# Shaping a nanobody against an MqsA family antitoxin

The target is a bacterial MqsA family antitoxin from a type II toxin-antitoxin system, or possibly one domain of it. The site spans strands, a cysteine-bearing loop region and one face of a helix.

Target sequence: MSDTSQICPICGGKKTKGKTTLSADLGSGVVVVREVEATICSQCGEEWIDDATARKLEDIVNDARVRQLQVEVAAMK

Starting nanobody: QVQLQESGGGLVQAGGSLRLSCAASGTFSWNYRTGWYRQAPGKQREWVAGINSNGNTFYADFVKGRFTISRDNAKNTVFLQMNSLKPEDTAVYYCNRRSVLYSDDDAPWGKGTQVTVSS

The predicted pose of the binder on its target:
């Protein structure tokens, strides 16, 4: 699953490039990240985010938790 | 680390209904795409339904019209409402949110929840 095929390995549908918005409720606060780049299957909704993007998302959450932010809305990049 | 726990399974007669829950444990969880899957004895695990991060829902053909997936973001919980159940729906049902990581071969599956539909 490391290459960029156009066929979704879950359901056999078509994958296309897109963007999505993710949110995380930390209990003490909420983080929303817009414009997250992803490859999205139109049939099963599977969203593929590369390792670098996933790592950035974890860094954002970890920073918000350490700083005890109540609300953060960010855009990727 | 995200932990997912499936619940709501049980024994039901054909034509009946069950509601499955997929709860993320811990202090936080992104609202990643969540999928329901099932595995009957001797068969491969197959995709059943999904809800993506934008809230759009998707279903395999064999359950369309009978199952409904939904999400409560405030509780980090995804549900699968199963109506008009048939004996062929008998399986262990699993949920998974690991699709956002390209290395999903290492994604842990939970214990699942048994659904048994008697004729």
């Amino acid at each position: 699953m490391s290459d960029t095929s156009q066929i979704c390995p879950i359901c056999g549908g078509k994958k296309t490039k897109g963007k999505t918005t993710l949110s995380a409720d930390l209990g003490s606060g909420v983080v929303v990240v817009r414009e997250v780049e992803a490859t999205i299957c139109s049939q099963c909704g599977e969203e593929w985010i590369d390792d670098a993007t996933a790592r950035k998302l974890e860094d954002i959450v970890n920073d918000a938790r350490v700083r005890q932010l109540q609300v953060e809305v960010a855009a990727m990049k | 680390q995200v932990q997912l726990q499936e619940s709501g399974g049980g024994l039901v007669q054909a034509g009946g209904s069950l509601r499955l829950s997929c709860a993320a444990s811990g202090t936080f969880s992104w609202n990643y795409r969540t999928g329901w899957y099932r595995q009957a004895p001797g068969k491969q695990r197959e995709w059943v339904a999904g809800i993506n991060s934008n809230g759009n829902t998707f279903y395999a053909d064999f359950v369309k019209g009978r199952f409904t997936i939904s999400r409560d973001n405030a509780k980090n919980t995804v549900f699968l409402q199963m109506n008009s159940l048939k004996p062929e729906d008998t399986a262990v049902y699993y949920c998974n949110r690991r699709s956002v990581l390209y290395s999903d071969d290492d994604a842990p599956w939970g214990k699942g929840t048994q659904v048994t539909v008697s004729s």

All structures and effects on binding here are a prediction model's informed guesses, not measurements. Numbering is sequential along each chain. Each mutant is built on and compared with the working design, the best so far.

## F28I+F58S+Y102W

Q: Binder Phe28 rests on target Leu26 and Val61, Phe58 covers target Ser42 to Gly45, and Tyr102 grazes target Ile49. Is F28I+F58S+Y102W a poorer binder?

A: Yes, it is predicted to be poorer. No reliable pose emerges, though losing two aromatic contacts may contribute.

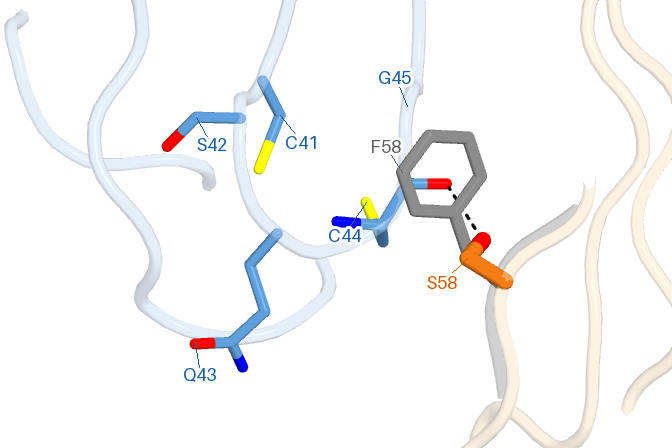
F58S beside target Cys41 to Gly45, with the old side chain gray, the new one orange and target residues blue. These views use one predicted model apiece and draw its polar contacts as dashes; the description keeps to bonds found in a majority of the models.

## R33Y+S99D

Q: Binder Arg33, in CDR1, forms a salt bridge with target Glu46, while Ser99 has no stable contact. Is R33Y+S99D an upgrade?

A: Yes, a predicted upgrade, and it becomes the working design. Tyr33 lies along target Cys44 to Glu47 and hydrogen-bonds to the Cys44 backbone, perhaps outweighing the lost bridge. Binder Asp99 finds no partner.

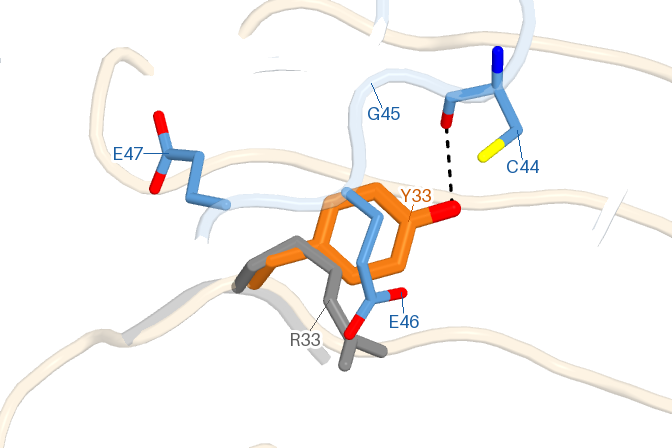
R33Y beside target Cys44 to Glu47.

## Y33W+F58L

Q: Binder Tyr33 and Phe58 both lean on target Cys44 and Gly45. Could you tell me whether Y33W+F58L improves affinity?

A: No, computed affinity drops sharply, and the pose is uncertain. Tryptophan lacks tyrosine's hydroxyl and leucine lacks a flat ring; either could matter.

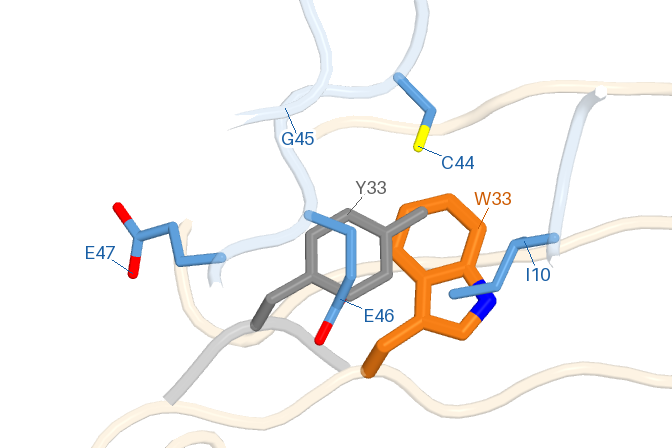
Y33W beside target Ile10 and Cys44 to Glu47.

## N52D+N54W+R98K

Q: Binder Asn52 brushes target Gly45 and Glu47, Asn54 brushes target Thr20 and Thr21, and Arg98 pairs with target Glu46. Up, down or flat: binding after N52D+N54W+R98K?

A: Down, in the model. Trp54 gains contact with target Thr21 to Ser23, but Asp52 disengages and Lys98 loses the salt bridge, which may cost more.

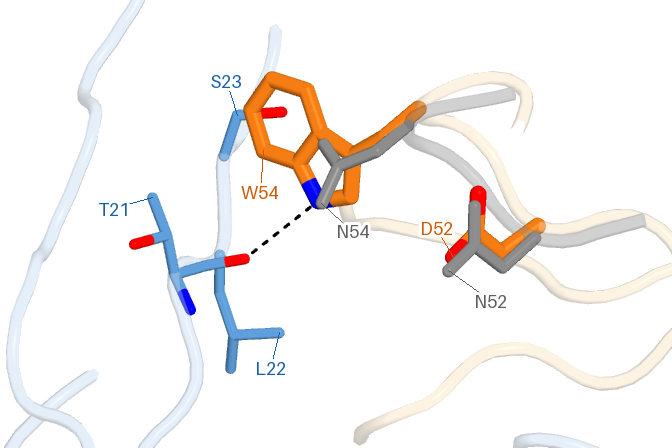
N54W+N52D near target Thr21 to Ser23, with the old binder laid onto the new pose.

## W30K+Y32L

Q: Binder Trp30 covers a hydrophobic patch including target Leu22, Ala24, Leu57 and Val61, and Tyr32 meets target Leu22 and Ile49. Does W30K+Y32L lose affinity?

A: Yes, much predicted affinity is lost, with no dependable pose. Lysine's charge probably suits this patch badly, though Y32L may share the blame.

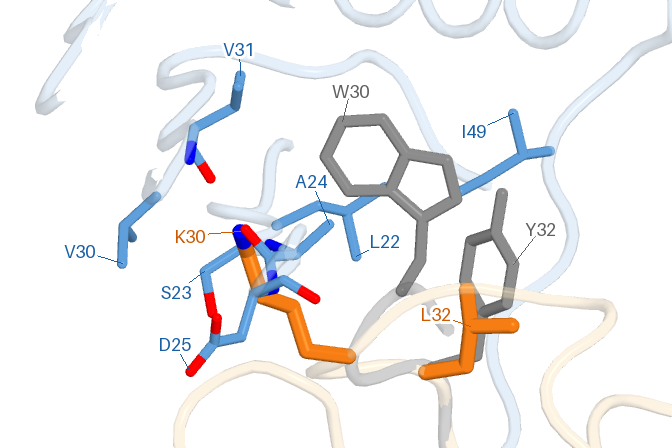
W30K+Y32L, laid onto the earlier pose, near target Leu22 to Asp25 and Ile49.

## S29D+N52Q

Q: Binder Ser29 skims target Ser23 and Ala24, as Asn52 does target Gly45 and Glu47. Is S29D+N52Q a poorer binder?

A: No, it is predicted to be better, and both substitutions stay. The pose shifts: Gln52 hydrogen-bonds to the target's Gly45 backbone, plausibly through its longer reach, and framework Trp47 gains target Cys11 and Gln43. Asp29 remains peripheral.

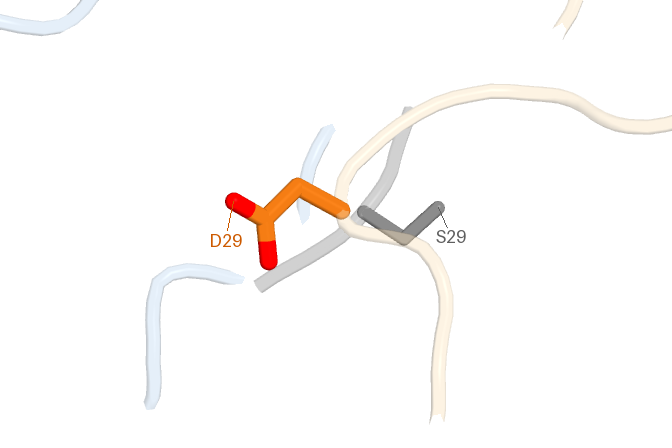
S29D, with no target residue close enough to draw.

## D29E+F58M

Q: Binder Asp29 grazes target Ser23 to Asp25, and Phe58, in CDR2, covers target Gln43 to Gly45. Is D29E+F58M an upgrade?

A: No, a predicted downgrade. Glu29 adds no contact, Met58 misses target Gln43, and the pose moves. A flexible chain may cover this turn less well than a ring.

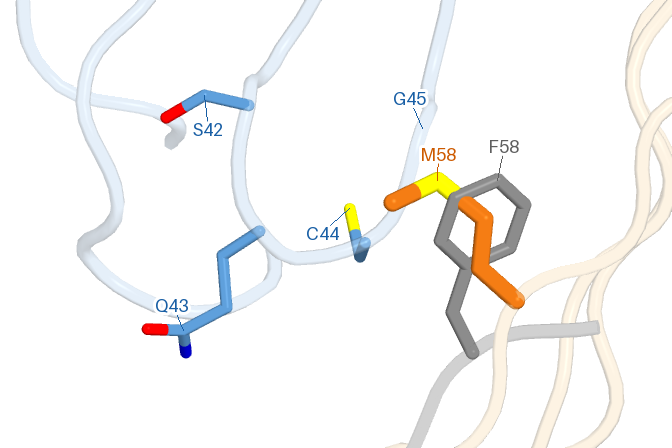
F58M beside target Ser42 to Gly45.

## D29E+F58H+Y102F

Q: Binder Asp29 sits at the rim, Phe58 on that same turn, and Tyr102 hydrogen-bonds to target Glu58. Would you tell me whether D29E+F58H+Y102F improves affinity?

A: No, modelled affinity drops. In a shifted pose, His58 bonds to the target's Gln43 backbone and Glu29 stays marginal. Phe102, lacking a hydroxyl, releases target Glu58, one possible cause.

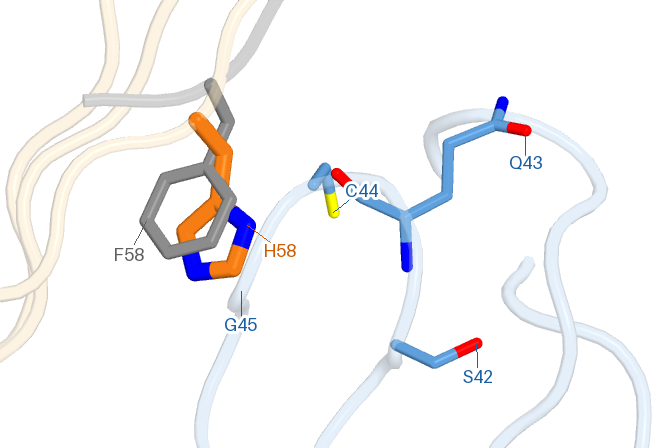
F58H beside target Ser42 to Gly45.

## F58V+L101K

Q: Binder Phe58 spans target Gln43 to Gly45, while Leu101, in CDR3, meets the target helix at Ala54 and Leu57. Is binding up, down or flat after F58V+L101K?

A: Down, by prediction. The pose shifts, Val58 reaches only target Cys44, and Lys101 leaves both helix residues. Reduced nonpolar packing is the likely cost.

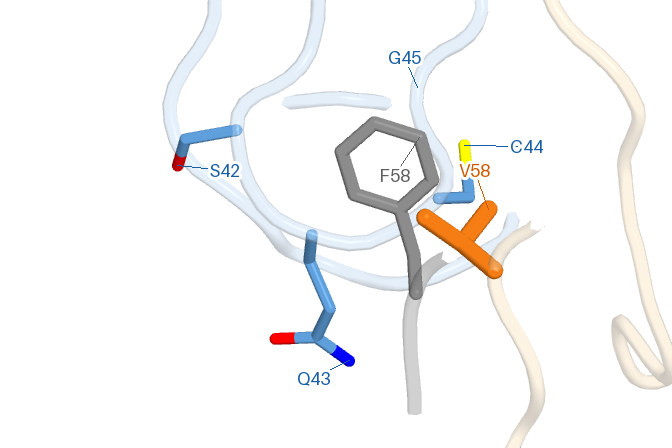
F58V beside target Ser42 to Gly45.

## R98V+L101I

Q: Binder Arg98 holds target Glu46 and the Glu47 backbone, and Leu101 touches target Ala54 and Leu57. Does R98V+L101I lose affinity?

A: Yes, the computed loss is large, leaving no trustworthy pose. Valine cannot form a salt bridge, and isoleucine's branching may fit the helix poorly.

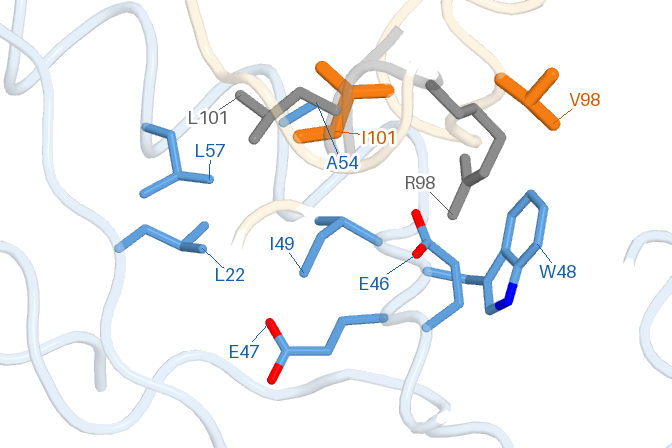
R98V+L101I near target Glu46 to Ile49, Ala54 and Leu57.

## N31F+N54Y+V100I

Q: Binder Asn31 bonds to the target backbone at Thr21 and Ser23, Asn54 has no steady partner, and Val100 touches target Glu47 and Ile49. Is N31F+N54Y+V100I a poorer binder?

A: No, it is predicted to be better and becomes the working design. Phe31 takes over the patch of target Leu22 to Ala24, Leu57 and Val61, while Trp30 moves toward target Glu58. Tyr54 meets target Thr21 and Val32, Ile100 reaches target Leu22, and Asp29 forms a salt bridge with target Arg65. Fuller hydrophobic coverage probably helps, but no single substitution can take the credit.

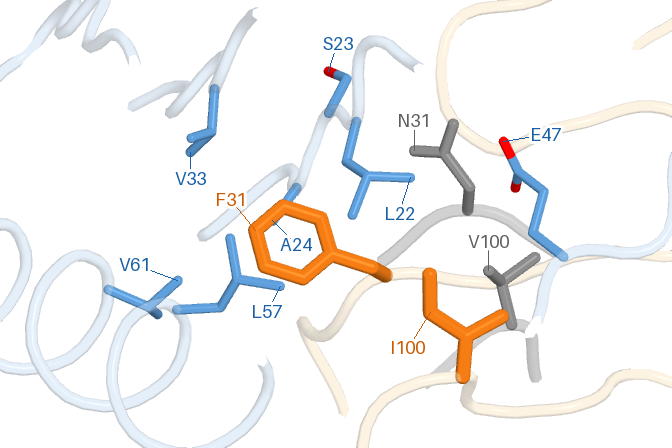
N31F+V100I near target Leu22 to Ala24, Glu47, Leu57 and Val61.

## R98K+L101N

Q: Binder Arg98 grips target Glu46 and Glu47, and Leu101 lies against target Ala54 and Leu57. Is R98K+L101N an upgrade?

A: No, a steep predicted downgrade. Lys98 keeps the salt bridge but not the backbone bond, and Asn101 merely grazes target Glu58. Retaining the charge apparently cannot offset these losses.

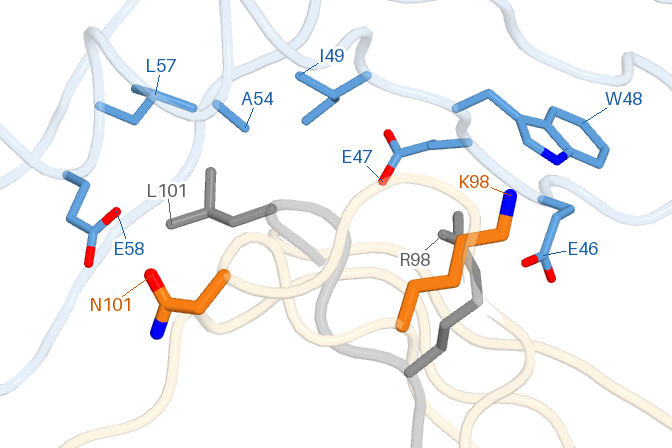
R98K+L101N near target Glu46 to Ile49, Ala54, Leu57 and Glu58.

## Y33V+S53A+F58Y

Q: Binder Tyr33 and Ser53 bond to the target backbone at Cys44 and Ser23 respectively, and Phe58 covers target Gln43 to Gly45. Can you say whether Y33V+S53A+F58Y improves affinity?

A: No, expected affinity plunges. The pose is unresolved, but removing two hydrogen-bonding hydroxyls is a plausible cause.

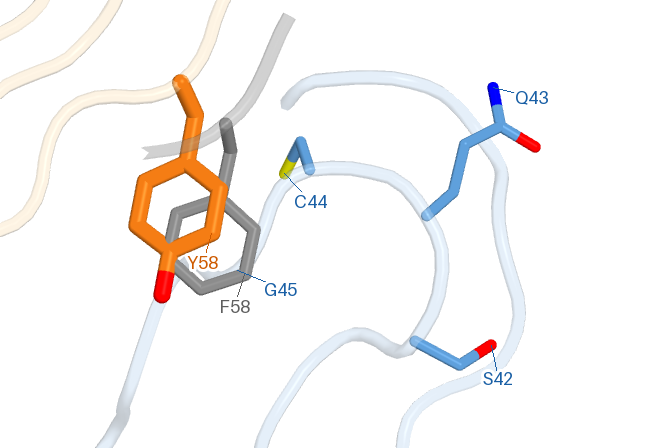
F58Y beside target Ser42 to Gly45.

## Y54E+I100L

Q: Binder Tyr54 rests on target Thr21 and Val32, and Ile100 on target Leu22 and Glu47. Up, down or flat: binding after Y54E+I100L?

A: Far down, in the model. Leu100 touches target Leu22 and Ile49. Glu54 bonds to target Thr20 but sits near target Glu47, so charge repulsion probably compounds the lost ring packing.

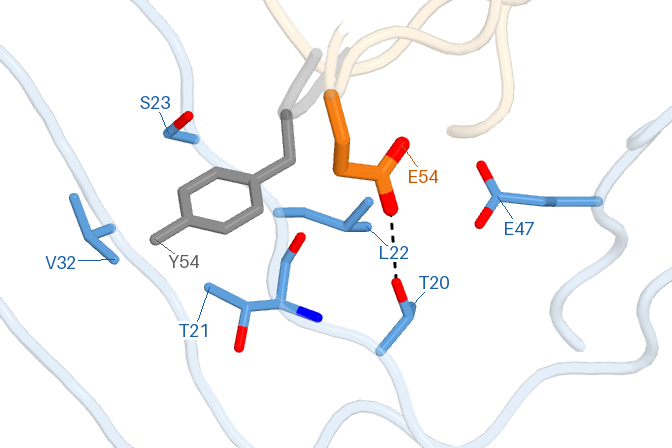
Y54E near target Thr20 to Ser23, Val32 and Glu47.

## F58L+R98Y+Y102E

Q: Binder Phe58 covers the target's Cys44 turn, Arg98 pairs with target Glu46, and Tyr102 bonds to target Glu58. Does F58L+R98Y+Y102E lose affinity?

A: Yes, predicted affinity falls heavily, without a credible pose. Removing a positive charge and adding a negative one likely suits this acidic surface poorly.

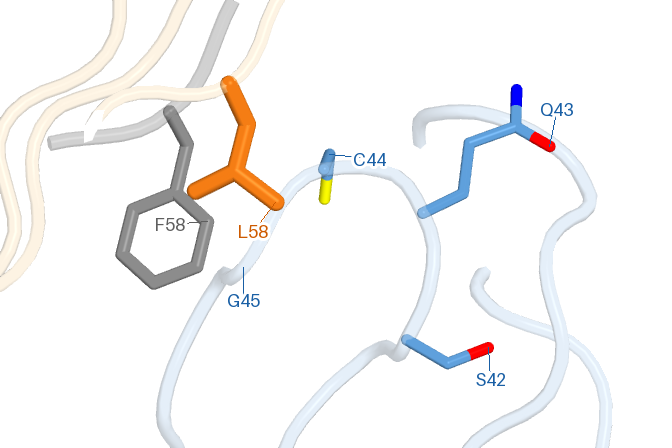
F58L beside target Ser42 to Gly45.

## D29P+F31V

Q: Binder Asp29 pairs with target Arg65, and Phe31 fills the hydrophobic patch. Is D29P+F31V a poorer binder?

A: Yes, far poorer by prediction. Pro29 and Val31 make backbone hydrogen bonds with target Asp25 and Ser23 respectively, seemingly inadequate replacements for the salt bridge and aromatic packing.

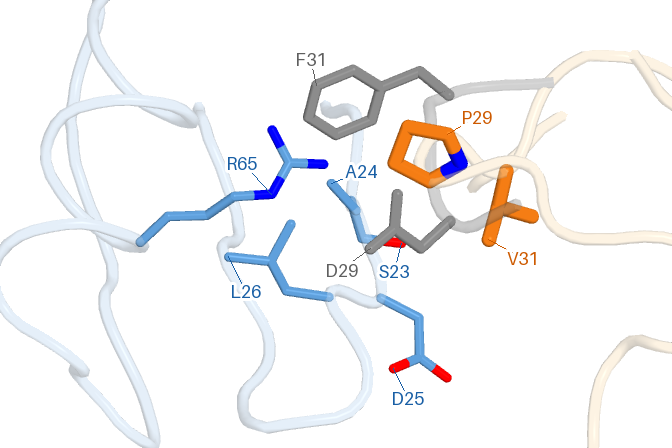
D29P+F31V near target Ser23 to Leu26 and Arg65, with the old binder laid onto the new pose.

## W30F+F31N

Q: Binder Trp30 leans on target Glu58 and Val61, beside Phe31 in the patch. Is W30F+F31N an upgrade?

A: No, a large computed downgrade. Phe30 occupies the patch and Asn31 bonds to the target strand's backbone, while binder Gln52 and Ser53 each lose a hydrogen bond. One ring apparently cannot do the work of two.

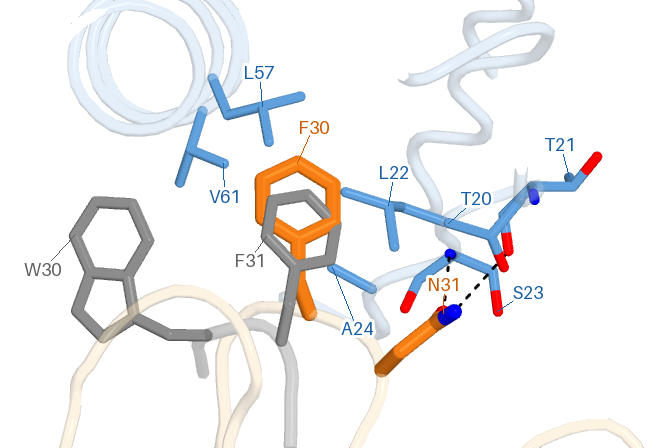
W30F+F31N near target Thr20 to Ala24, Leu57 and Val61.

## F31N+D99S

Q: Binder Phe31 spans strand and helix, from target Leu22 to Val61, while Asp99 has no lasting contact. Could you tell me whether F31N+D99S improves affinity?

A: No, predicted affinity drops greatly. Asn31 touches target Leu22 and Ser23 but misses the helix, and Ser99 stays unengaged. Every mutant that removes Phe31 fares badly, implicating the ring, although none changes it alone.

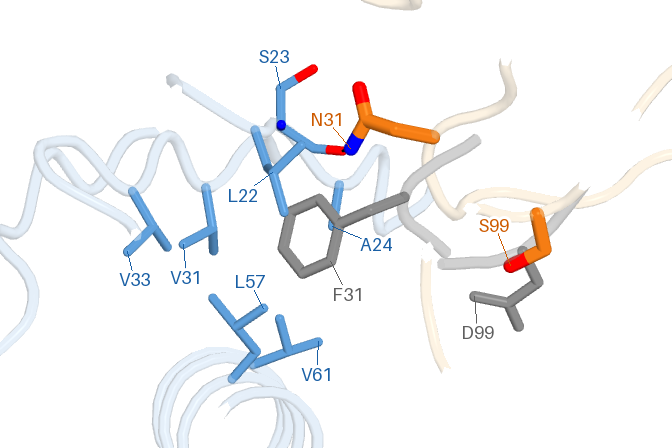
F31N+D99S near target Leu22 to Ala24, Leu57 and Val61.

## What this target wants

The best design carries R33Y+S99D, S29D+N52Q and N31F+N54Y+V100I. It is predicted to bind far better than the start, with a confidently modelled interface.

Final nanobody: QVQLQESGGGLVQAGGSLRLSCAASGTFDWFYYTGWYRQAPGKQREWVAGIQSYGNTFYADFVKGRFTISRDNAKNTVFLQMNSLKPEDTAVYYCNRRDILYSDDDAPWGKGTQVTVSS

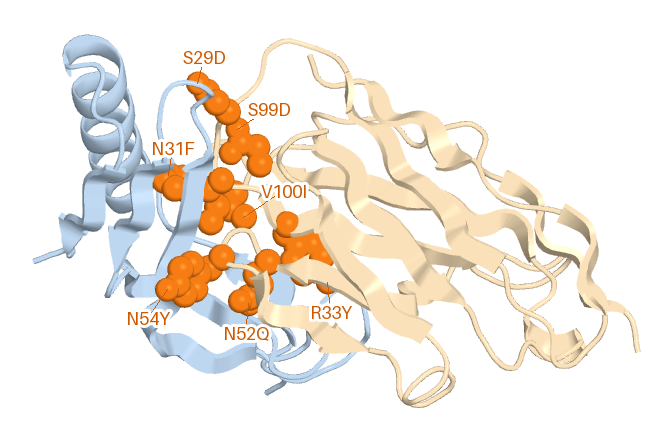
The final complex, with the target pale blue, the binder pale orange and side chains that differ from the start as orange spheres.

The predictions favor hydrophobic cover across the target's strand and helix, supplied by binder Phe31, Trp30, Ile100 and Leu101, with Tyr54 on target Thr21 and Val32. Around target Ile10 and Cys44, they favor aromatics: binder Tyr33, Phe58 and framework Tyr37 and Trp47.

The favored polar anchors are binder Arg98 to target Glu46, Asp29 to target Arg65, Tyr102 to target Glu58, Gln52 to target Gly45 and Glu47, and Ser53 to the target's Ser23 backbone.

Because substitutions come in groups, single-position lessons remain inferences. The predictions argue against giving up the binder's rings at 30 and 31, replacing Tyr33, Phe58 or Arg98, making 101 polar, or placing acids at 54 or 102, near the target's glutamates.